# Changes to an antibody Fv against the KH domain of ribosomal protein uS3

The binder covers a surface where helices and a short glycine-containing loop lie beside β-strands. This surface belongs to the KH type-2 domain of small ribosomal subunit protein uS3 from Pseudomonas aeruginosa.

Target sequence: VREYLQDKLKSASVSRIDIHRPAQTARITIHTARPGIVIGKKGEDVEKLRQDLTKQMGVPVHINIEEIR

Starting Fv, heavy and light variable domains: VH: QVQLVESGGGVVRPGRSLRLSCAASGFTFGNYGMNWVRQAPGKGLEWVAYIQAFEGNTYYRDSVKGRFTISRDDSKNTLYLQMNSLRTEDTAVYYCARQLLNLFEFRNHPGMLGVWGLGTTVTVSS VL: DIVMTQSPLSLSVTPGEPASISCRSSQSLLHSNGNTILDWYLQKPGHSPQLLIYLVSFRASGVPDRFSGSGSGTEYTLKISRVEAEDVGVYYCMQGTPGSATFGQGTKLEIK

Computed backbone of the complex, before any changes:
């Protein structure tokens, strides 16, 4: 999962990816200087990313984005 | 560095109008859903209104619907609350609050308010 | 509107001891996507509110791990494993549903 995200998000200046797996869910926190690239036009890119990760991980996924400066 | 600063509060008579502003700095304003939350003197918190990032849909508590209008100008990094037909029960400190960035599937939902301003006071009295 | 009821409304705790605050909703908060928007906020005396917990159980950035949230359906709980002096203030739960949000009435936490 981490390697997939690092490759997928390489243009977004991601400094850190935290993965937390409470029972039967996952929260992925993406620390980025360019949150707009992760989110995409009208949020389309982050929603597609969430859906793809849900398929890969087999649990509901929440994507948390932390803007860094 | 992340900062929200409310302004435009004051003392007015019932039936009058006020416009509140919230100046944002230290983050990319257009990416975040924004809220107004109020607190009457000595009372609890009350959600007032929410405006989405991007699509800009607006939502209001029932008691202010039709009287208050939330709006945003992303080019000026500013959130607004136009308050018309003010009533004494609208007396409160009004907070500007920023939603967490991460939860696109909840873009129609108020809440998850990670950053708050210091508030501006509105007093409606005869 | 969904009513959020907190219990207790006031709590006096010896430093180092646990504390528990509950929040009950008038109807289920389960969203159609399987998630629940239920937040906990702390308002310290003279300050703006601050987010502690979101989505029932996720701690906001910078919140100590002695704070935890749990619950489902209509019953939700904030626990503080060891209360410290800096934890004094008023705690609010808040629900979010499409187009609406409601705070509980608040729980004042004091140190004995």
């Amino acid at each position: 999962v981490r390697e997939y995200l690092q490759d997928k998000l390489k243009s977004a200046s991601v400094s850190r990816i935290d993965i937390h797996r409470p029972a039967q869910t996952a929260r992925i926190t993406i620390h980025t200087a360019r949150p707009g690239i992760v989110i995409g036009k009208k949020g389309e890119d982050v929603e597609k990313l969430r859906q793809d990760l849900t398929k890969q991980m087999g649990v509901p996924v929440h994507i948390n984005i932390e803007e860094i400066r | 560095q992340v900062q929200l600063v409310e302004s435009g509060g004051g003392v007015v008579r019932p039936g009058r109008s006020l416009r509140l502003s919230c100046a944002a700095s230290g983050f990319t304003f257009g990416n975040y859903g924004m809220n107004w939350v109020r607190q009457a003197p000595g009372k609890g918190l009350e959600w007032v209104a929410y405006i989405q990032a991007f699509e800009g849909n607006t939502y209001y508590r029932d008691s202010v619907k039709g009287r208050f209008t939330i709006s945003r100008d992303d080019s000026k990094n500013t959130l607004y609350l136009q308050m018309n037909s003010l009533r004494t029960e609208d007396t409160a400190v009004y907070y500007c609050a920023r939603q967490l960035l991460n939860l696109f599937e909840f873009r129609n939902h108020p809440g998850m308010l990670g950053v708050w301003g210091l508030g501006t006071t509105v007093t409606v009295s005869s | 509107d969904i009513v959020m009821t907190q219990s207790p409304l006031s709590l006096s705790v010896t430093p180092g001891e646990p504390a528990s605050i509950s929040c009950r909703s008038s109807q289920s908060l389960l969203h159609s996507n399987g998630n629940t928007i239920l937040d906990w906020y702390l308002q310290k005396p003279g300050h703006s509110p601050q987010l502690l917990i979101y989505l029932v159980s996720f701690r906001a950035s910078g919140v100590p791990d002695r704070f935890s949230g749990s619950g489902s359906g209509t019953e939700y709980t904030l626990k503080i494993s060891r209360v410290e002096a800096e934890d004094v203030g008023v705690y609010y739960c808040m629900q979010g549903t499409p187009g609406s949000a409601t705070f509980g009435q608040g729980t004042k936490l004091e140190i004995k």

Numbering is sequential along each chain and follows no antibody convention. All structures and outcomes here are computed rather than measured, so read every effect on binding as a prediction. Each step is compared with the parent, the best design up to that point.

## Step 1: heavy-chain N31V

The model suggests that heavy-chain N31V leaves affinity for the target higher than before. The starting Fv cannot be placed reliably on the target, whereas the variant settles with its new CDR-H1 valine against target Ile39. A small nonpolar side chain plausibly suits this helical isoleucine better than a polar amide does. The variant becomes the parent.

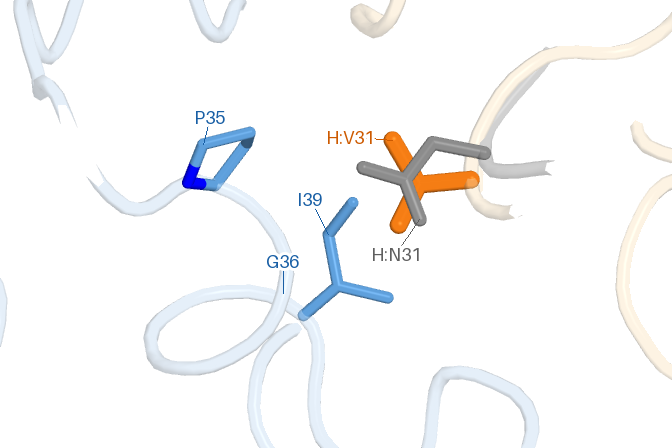
Heavy-chain N31V, with the old side chain in gray, the new one in orange, and target Pro35, Gly36 and Ile39 in blue. In every panel, a dashed line is a polar contact in that particular model; the text follows the consensus of the predictions, so the two can differ.

## Step 2: heavy-chain F104P

According to the prediction, heavy-chain F104P makes the binder worse at holding the target. The CDR-H3 phenylalanine lies against target Gly43, Val46 and Glu47, and proline keeps all but Val46. Proline also restricts the backbone and removes its amide hydrogen, which may matter more than the lost contact. The parent stays.

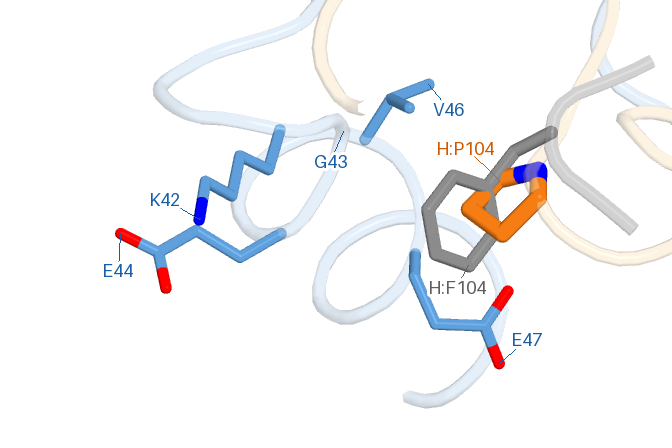
Heavy-chain F104P beside target Gly43, Val46 and Glu47.

## Step 3: heavy-chain F104E

The heavy-chain F104E variant is built from the parent and is predicted to be neither a stronger nor a weaker binder. Glutamate leaves the phenylalanine's site, rests against target Arg50 and His62, and hydrogen-bonds to the backbone of target Ile63. Heavy-chain Asn102 and light-chain Tyr54 now reach target Asn64, and light-chain Phe58 meets target His62. The new contacts seem to offset the old, suggesting that an aromatic ring is optional here. The change is not kept.

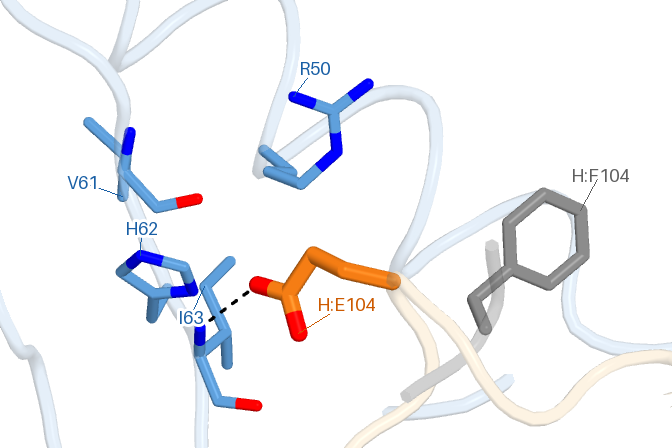
Heavy-chain F104E near target Arg50, His62 and Ile63, with the old binder laid onto the new pose.

## Step 4: heavy-chain F27A, Y32N and L101W

If heavy-chain F27A, Y32N and L101W are engineered into this binder, the target is expected to find it a far looser partner. In the parent, heavy-chain Phe27 grazes target Glu67 and Arg69, and heavy-chain Tyr32 hydrogen-bonds to that glutamate. Heavy-chain Leu101 in CDR-H3 sits against target Ile39 and Ile65 and pairs with the latter's backbone. The variant has no dependable placement at all. Trimming the CDR-H1 rings may remove support, and tryptophan may crowd the leucine's site, but these effects cannot be separated. All three are dropped.

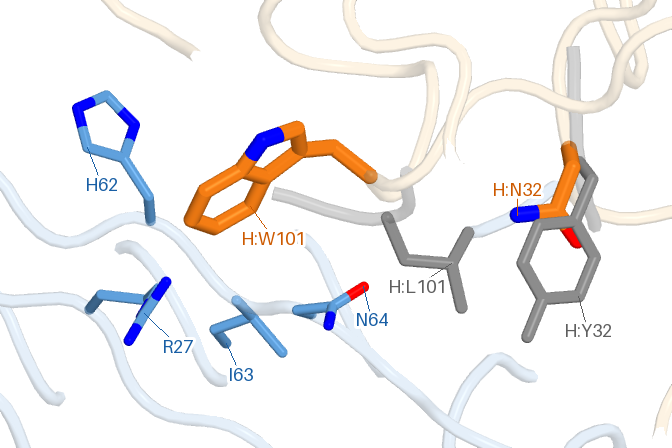
Heavy-chain L101W and Y32N with target Arg27, His62, Ile63 and Asn64, the old binder laid onto the new pose.

## Step 5: heavy-chain L103F

Heavy-chain L103F is classed as affinity-enhancing in the prediction. The CDR-H3 leucine only brushes target Ile63. Phenylalanine reaches target Ile39, Val46 and Ile65 and forms a backbone-to-backbone hydrogen bond with Ile63, while heavy-chain Phe104 lets go of target Glu47. The larger ring appears to fill a hydrophobic groove between helices and strand, holding the loop where the backbones can pair. This change is carried forward.

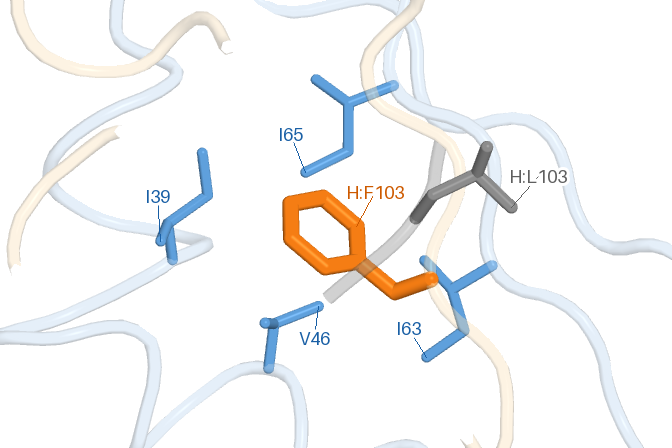
Heavy-chain L103F among target Ile39, Val46, Ile63 and Ile65.

## Step 6: heavy-chain V31N

The computed annotation for heavy-chain V31N is that the Fv binds the target far worse. The restored asparagine still touches target Ile39, but CDR-H3 shifts. Heavy-chain Leu101 and Phe103 lose their backbone bonds to target Ile65 and Ile63, and the phenylalanine leaves target Val46. New loop contacts with target Gly43, Glu47 and His62 do not compensate. Valine may therefore help seat the neighboring loop, and it stays.

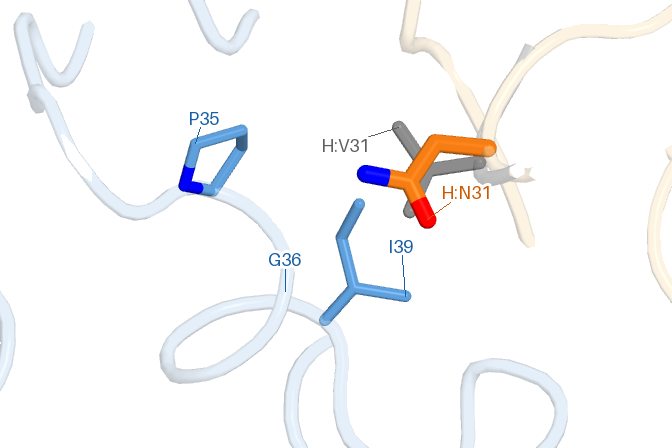
Heavy-chain V31N beside target Pro35, Gly36 and Ile39.

## Step 7: heavy-chain N102H with light-chain L30V and H31D

The model suggests that heavy-chain N102H with light-chain L30V and H31D leaves affinity slightly higher than before. The CDR-H3 asparagine skims target His62, Ile63 and Asn64, whereas histidine lies against His62 and hydrogen-bonds to it. Neither CDR-L1 position holds a lasting contact with the target, before or after. The histidine, both flat and polar, is the likeliest contributor, though this step does not isolate it. All three changes enter the parent.

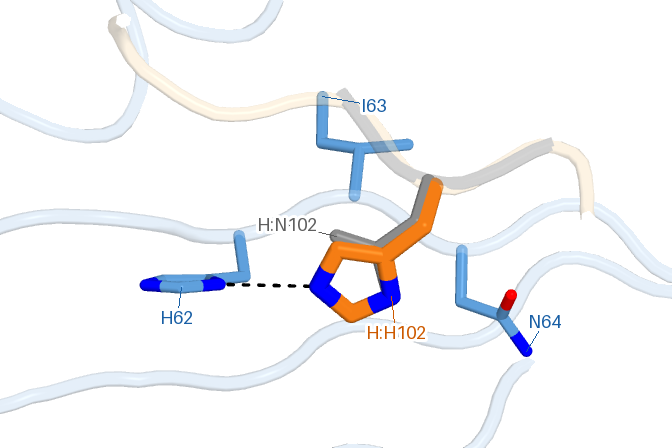
Heavy-chain N102H beside target His62, Ile63 and Asn64.

## Step 8: light-chain L55S

According to the prediction, light-chain L55S makes the binder no better or worse at holding the target. The CDR-L2 leucine has only a glancing contact with target His62, and serine loses it. Heavy-chain His102 gains contact with target Asn64, and the backbone of heavy-chain Phe104 bonds to target Arg50. The leucine seems to contribute little, and the parent is unchanged.

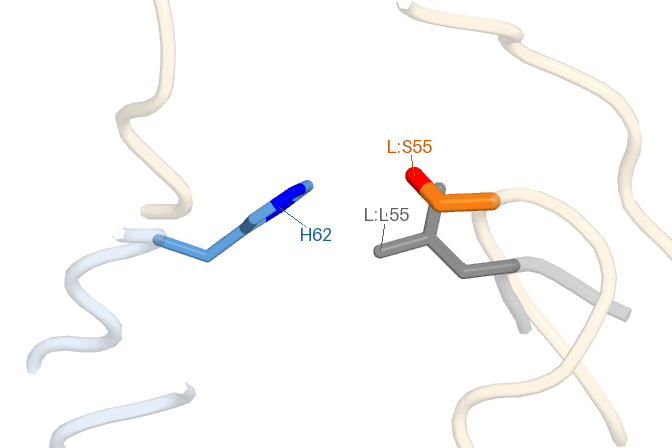
Light-chain L55S near target His62.

## Step 9: heavy-chain T28Y

The heavy-chain T28Y variant, built from the parent, is modeled as the weaker binder. This CDR-H1 threonine hydrogen-bonds to target Glu67 through both backbone and side chain. Tyrosine keeps only the backbone bond and leans on target Pro35 and Gly36. Other heavy-chain contacts appear with target Pro35, Lys42 and Arg69, yet a short hydroxyl placed beside the carboxylate seems worth more. Threonine is retained.

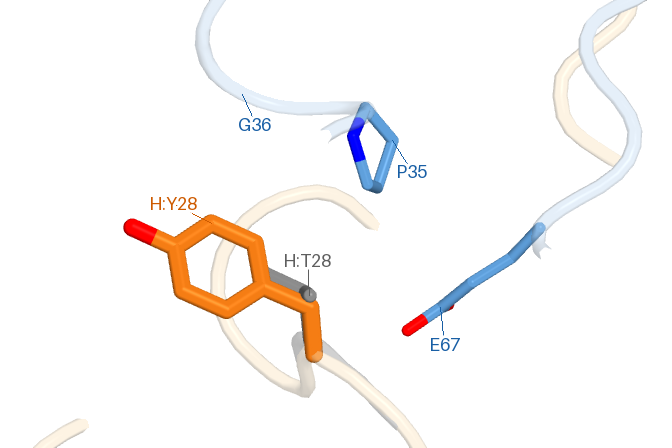
Heavy-chain T28Y with target Pro35, Gly36 and Glu67.

## Step 10: heavy-chain T28K

With heavy-chain T28K engineered in, the target is predicted to find the binder a looser partner. Lysine could in principle pair with target Glu67, but it lies against Pro35 and Gly36 and preserves only the backbone bond to the glutamate. Target His62 also loses its hydrogen bond with heavy-chain His102 and its contact with heavy-chain Phe104. The loss shared with tyrosine, threonine's side-chain bond, is the simplest explanation. The change is discarded.

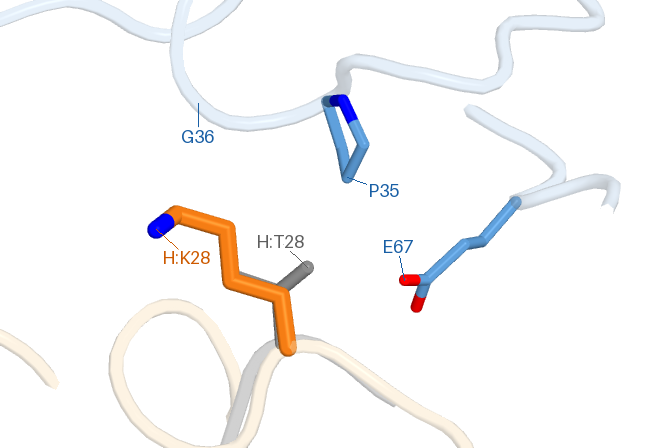
Heavy-chain T28K with target Pro35, Gly36 and Glu67.

## Step 11: heavy-chain F54T with light-chain Y54T and F58Q

For heavy-chain F54T with light-chain Y54T and F58Q, the predicted classification is strongly affinity-reducing. Heavy-chain Phe54 in CDR-H2 covers target Ile39 and Lys42, while threonine reaches only the lysine. Light-chain position 54, in the framework, loses its faint contact with target Arg27 and Asn64. Light-chain Phe58 in CDR-L2 rests on that arginine, which glutamine merely grazes.

Heavy-chain Leu101 also leaves target Ile39, and heavy-chain His102 leaves target His62. Uncovering the isoleucine is a plausible cost, but no single ring can be blamed. None of the changes is kept.

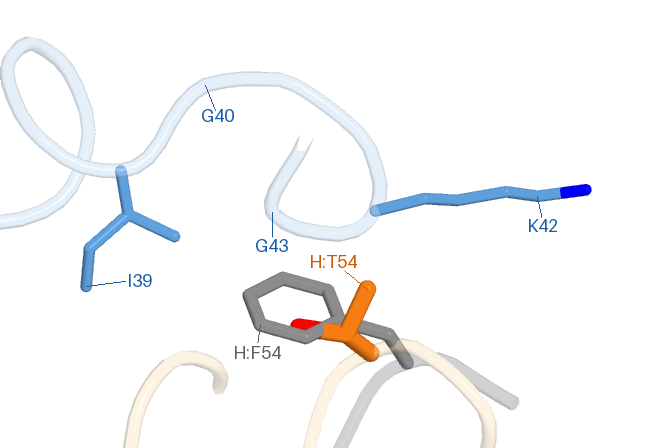
Heavy-chain F54T beside target Ile39, Gly40, Lys42 and Gly43.

## Step 12: heavy-chain L101M

The annotation for heavy-chain L101M is far worse predicted binding. Methionine keeps leucine's contacts with target Ile39 and Ile65 and adds Pro35, but the backbone bond to Ile65 disappears. Heavy-chain Tyr32 loses its bond to target Glu67, and heavy-chain His102 slides from target His62 to Ile63 and Asn64. Hydrophobicity alone seems insufficient, and leucine's branched shape may position the backbone as flexible methionine cannot. Leucine stays.

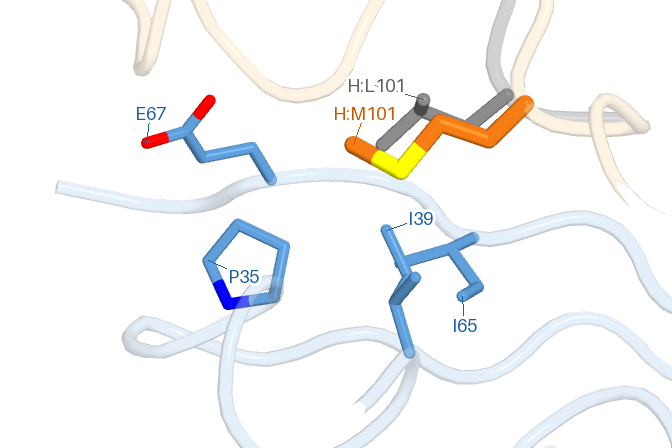
Heavy-chain L101M among target Pro35, Ile39, Ile65 and Glu67.

## Step 13: heavy-chain E105I

The model suggests that heavy-chain E105I leaves affinity about where it was. Glutamate and isoleucine alike only skim target Arg50, so this CDR-H3 position apparently has no important salt bridge to lose. Added heavy-chain contacts with target Pro35, Pro60 and Asn64 bring no clear benefit. The change is not adopted.

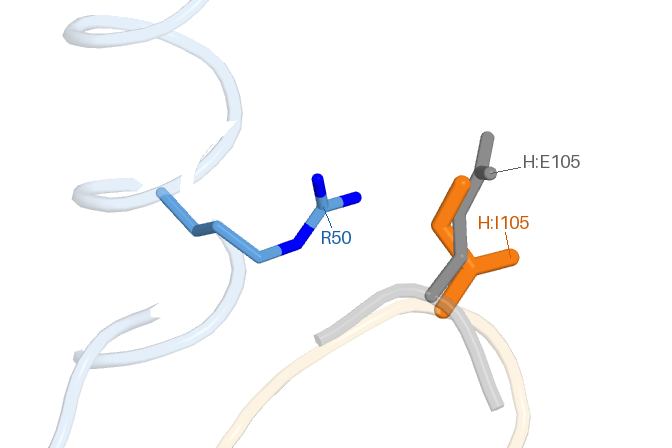
Heavy-chain E105I near target Arg50.

## Step 14: heavy-chain H102N

According to the prediction, heavy-chain H102N probably makes the binder worse at holding the target. Histidine's ring contact and hydrogen bond with target His62 give way to faint contacts along His62, Ile63 and Asn64, while heavy-chain Phe106 picks up target Glu47. Because the light-chain changes of step 7 remain in place, this reversal tentatively credits histidine with that small gain. The parent keeps it.

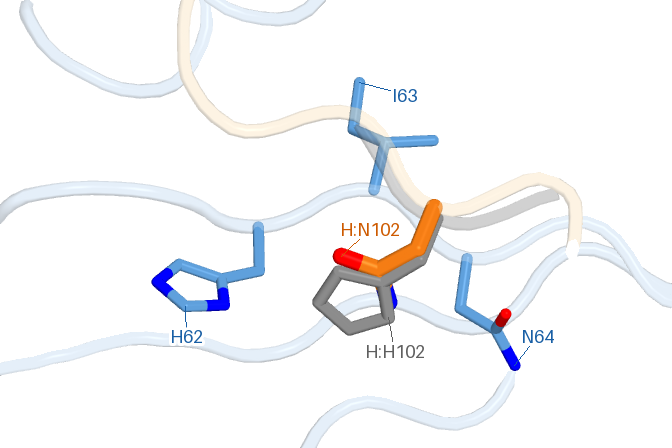
Heavy-chain H102N beside target His62, Ile63 and Asn64.

## Step 15: heavy-chain F54Q and F103L with light-chain N35T

Built from the parent, the variant with heavy-chain F54Q and F103L and light-chain N35T is computed to be the weaker binder. Heavy-chain Gln54 trades the ring's contacts with target Ile39 and Lys42 for hydrogen bonds to the backbone of Gly40 and Lys42. Heavy-chain Leu103 touches target Val46, Arg50, His62 and Ile63 but gives up Ile39 and Ile65. Light-chain Thr35 in CDR-L1 loses asparagine's bond to target His62.

CDR-H3 also loses its backbone pairing with the target strand. New polar contacts seem a poor exchange for that pairing and the hydrophobic cover, although each change's share is unknown. The parent stands.

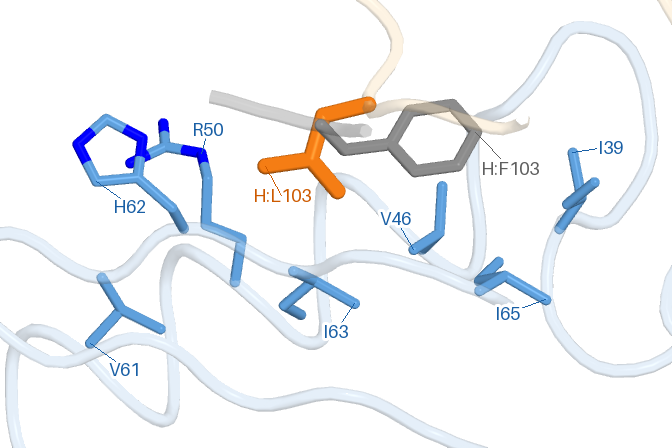
Heavy-chain F103L with target Ile39, Val46, Arg50, His62, Ile63 and Ile65.

## Step 16: heavy-chain L101P, F104P and N108P

If heavy-chain L101P, F104P and N108P are engineered into CDR-H3, the target is expected to find the Fv a far looser partner. Heavy-chain Pro101 still touches target Ile65 but loses Ile39 and the backbone bond. Heavy-chain position 104 loses target His62, and position 108 makes no lasting contact in either form. Heavy-chain Phe103 moves toward target Glu47 and Arg50, abandoning Ile39, Ile65 and its bond to Ile63. The prolines, rigid and unable to donate backbone hydrogen bonds, probably distort the loop together. They are not carried forward.

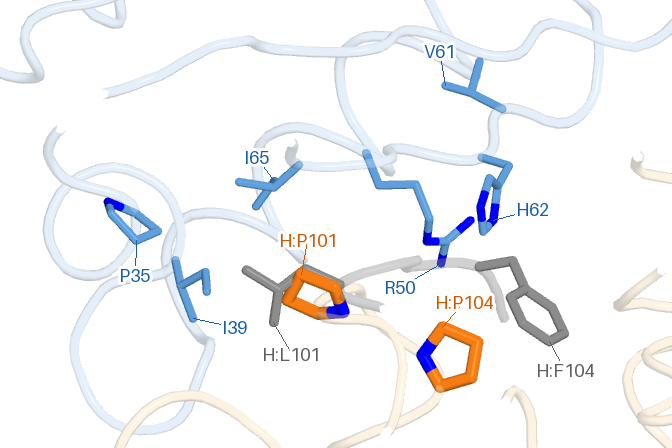
Heavy-chain L101P and F104P with target Ile39, Arg50, His62 and Ile65.

## Step 17: heavy-chain F104H

Heavy-chain F104H is classed by the model as affinity-neutral. In this parent the phenylalanine rests on target His62, while histidine only brushes Glu47, Arg50 and His62. Heavy-chain His102 loses its hydrogen bond to target His62 and gains contact with Asn64, so that bond alone seems dispensable. As with glutamate, the position tolerates a polar side chain. The parent is retained.

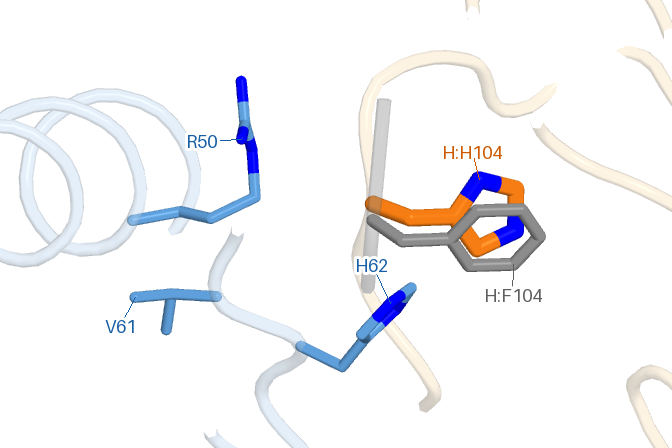
Heavy-chain F104H near target Arg50, Val61 and His62.

## Step 18: heavy-chain F103L

The computed annotation for heavy-chain F103L alone is that the Fv binds far worse. Leucine lies on target His62 and Ile63, without the ring's contacts to Ile39, Val46 and Ile65 or the backbone bond to Ile63. Heavy-chain His102 and Phe104 both come away from target His62, and new contacts with target Pro35 and Arg69 do not make up for it. This supports the idea that the ring anchors the surrounding loop. Phenylalanine stays.

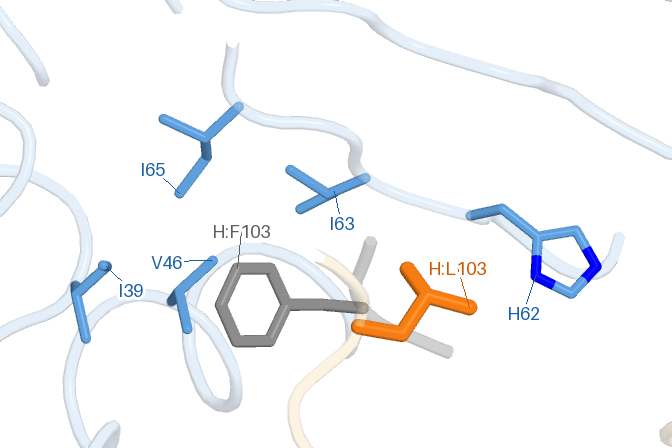
Heavy-chain F103L among target Ile39, Val46, His62, Ile63 and Ile65.

## Step 19: light-chain N35I

The model suggests that light-chain N35I leaves affinity essentially unchanged. Asparagine hydrogen-bonds to target His62, which isoleucine only grazes. Meanwhile heavy-chain Val31 gains target Pro35, and heavy-chain His102 gains target Asn64. The lost bond may be worth little, or these contacts may offset it. The change is not kept.

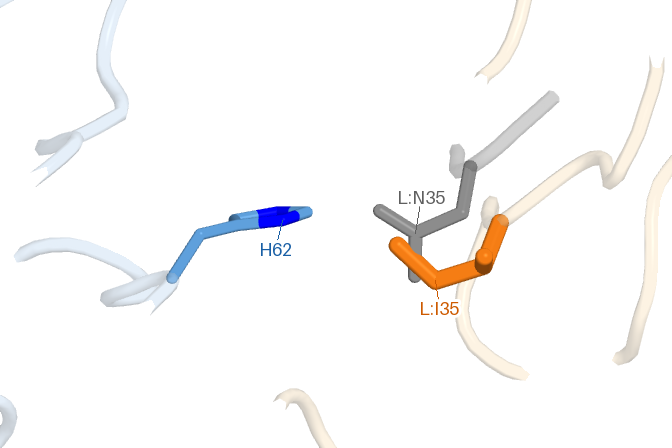
Light-chain N35I near target His62.

## The resulting design

The best design carries heavy-chain N31V, N102H and L103F with light-chain L30V and H31D. It is predicted to bind far better than the starting Fv, with moderate confidence in the modeled interface.

Final sequences: VH: QVQLVESGGGVVRPGRSLRLSCAASGFTFGVYGMNWVRQAPGKGLEWVAYIQAFEGNTYYRDSVKGRFTISRDDSKNTLYLQMNSLRTEDTAVYYCARQLLHFFEFRNHPGMLGVWGLGTTVTVSS VL: DIVMTQSPLSLSVTPGEPASISCRSSQSLVDSNGNTILDWYLQKPGHSPQLLIYLVSFRASGVPDRFSGSGSGTEYTLKISRVEAEDVGVYYCMQGTPGSATFGQGTKLEIK

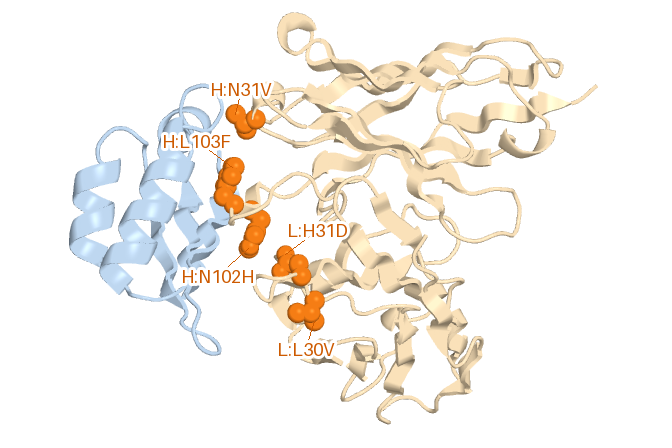
The whole final complex, with the target in pale blue, the binder in pale orange, and side chains that differ from the start as orange spheres.

## What this target wants from a binder

The predictions favor well-fitted hydrophobic cover over target Ile39, Val46 and Ile65, together with backbone pairing to target Ile63 and Ile65. On the heavy chain, that means an aromatic phenylalanine at 103, a branched leucine at 101 and a small nonpolar valine at 31. Heavy-chain Phe54 covers the same patch, although it is only ever changed alongside other residues.

Around this core, the predictions favor a short hydroxyl side chain at heavy-chain 28 for target Glu67, which heavy-chain Tyr32 also engages. More tentatively, they favor histidine at heavy-chain 102 against target His62. Heavy-chain 104 accepts glutamate or histidine, and heavy-chain 105 and light-chain 35 and 55 tolerate the replacements tried.

They disfavor proline in the contacting stretch of CDR-H3, long side chains at heavy-chain 28, asparagine at heavy-chain 31, and stripping several interface rings at once. Even conservative hydrophobic swaps at heavy-chain 101 and 103 are predicted to be costly, and extra contacts at the rim do not rescue the variants that lose their backbone pairing with the target strand.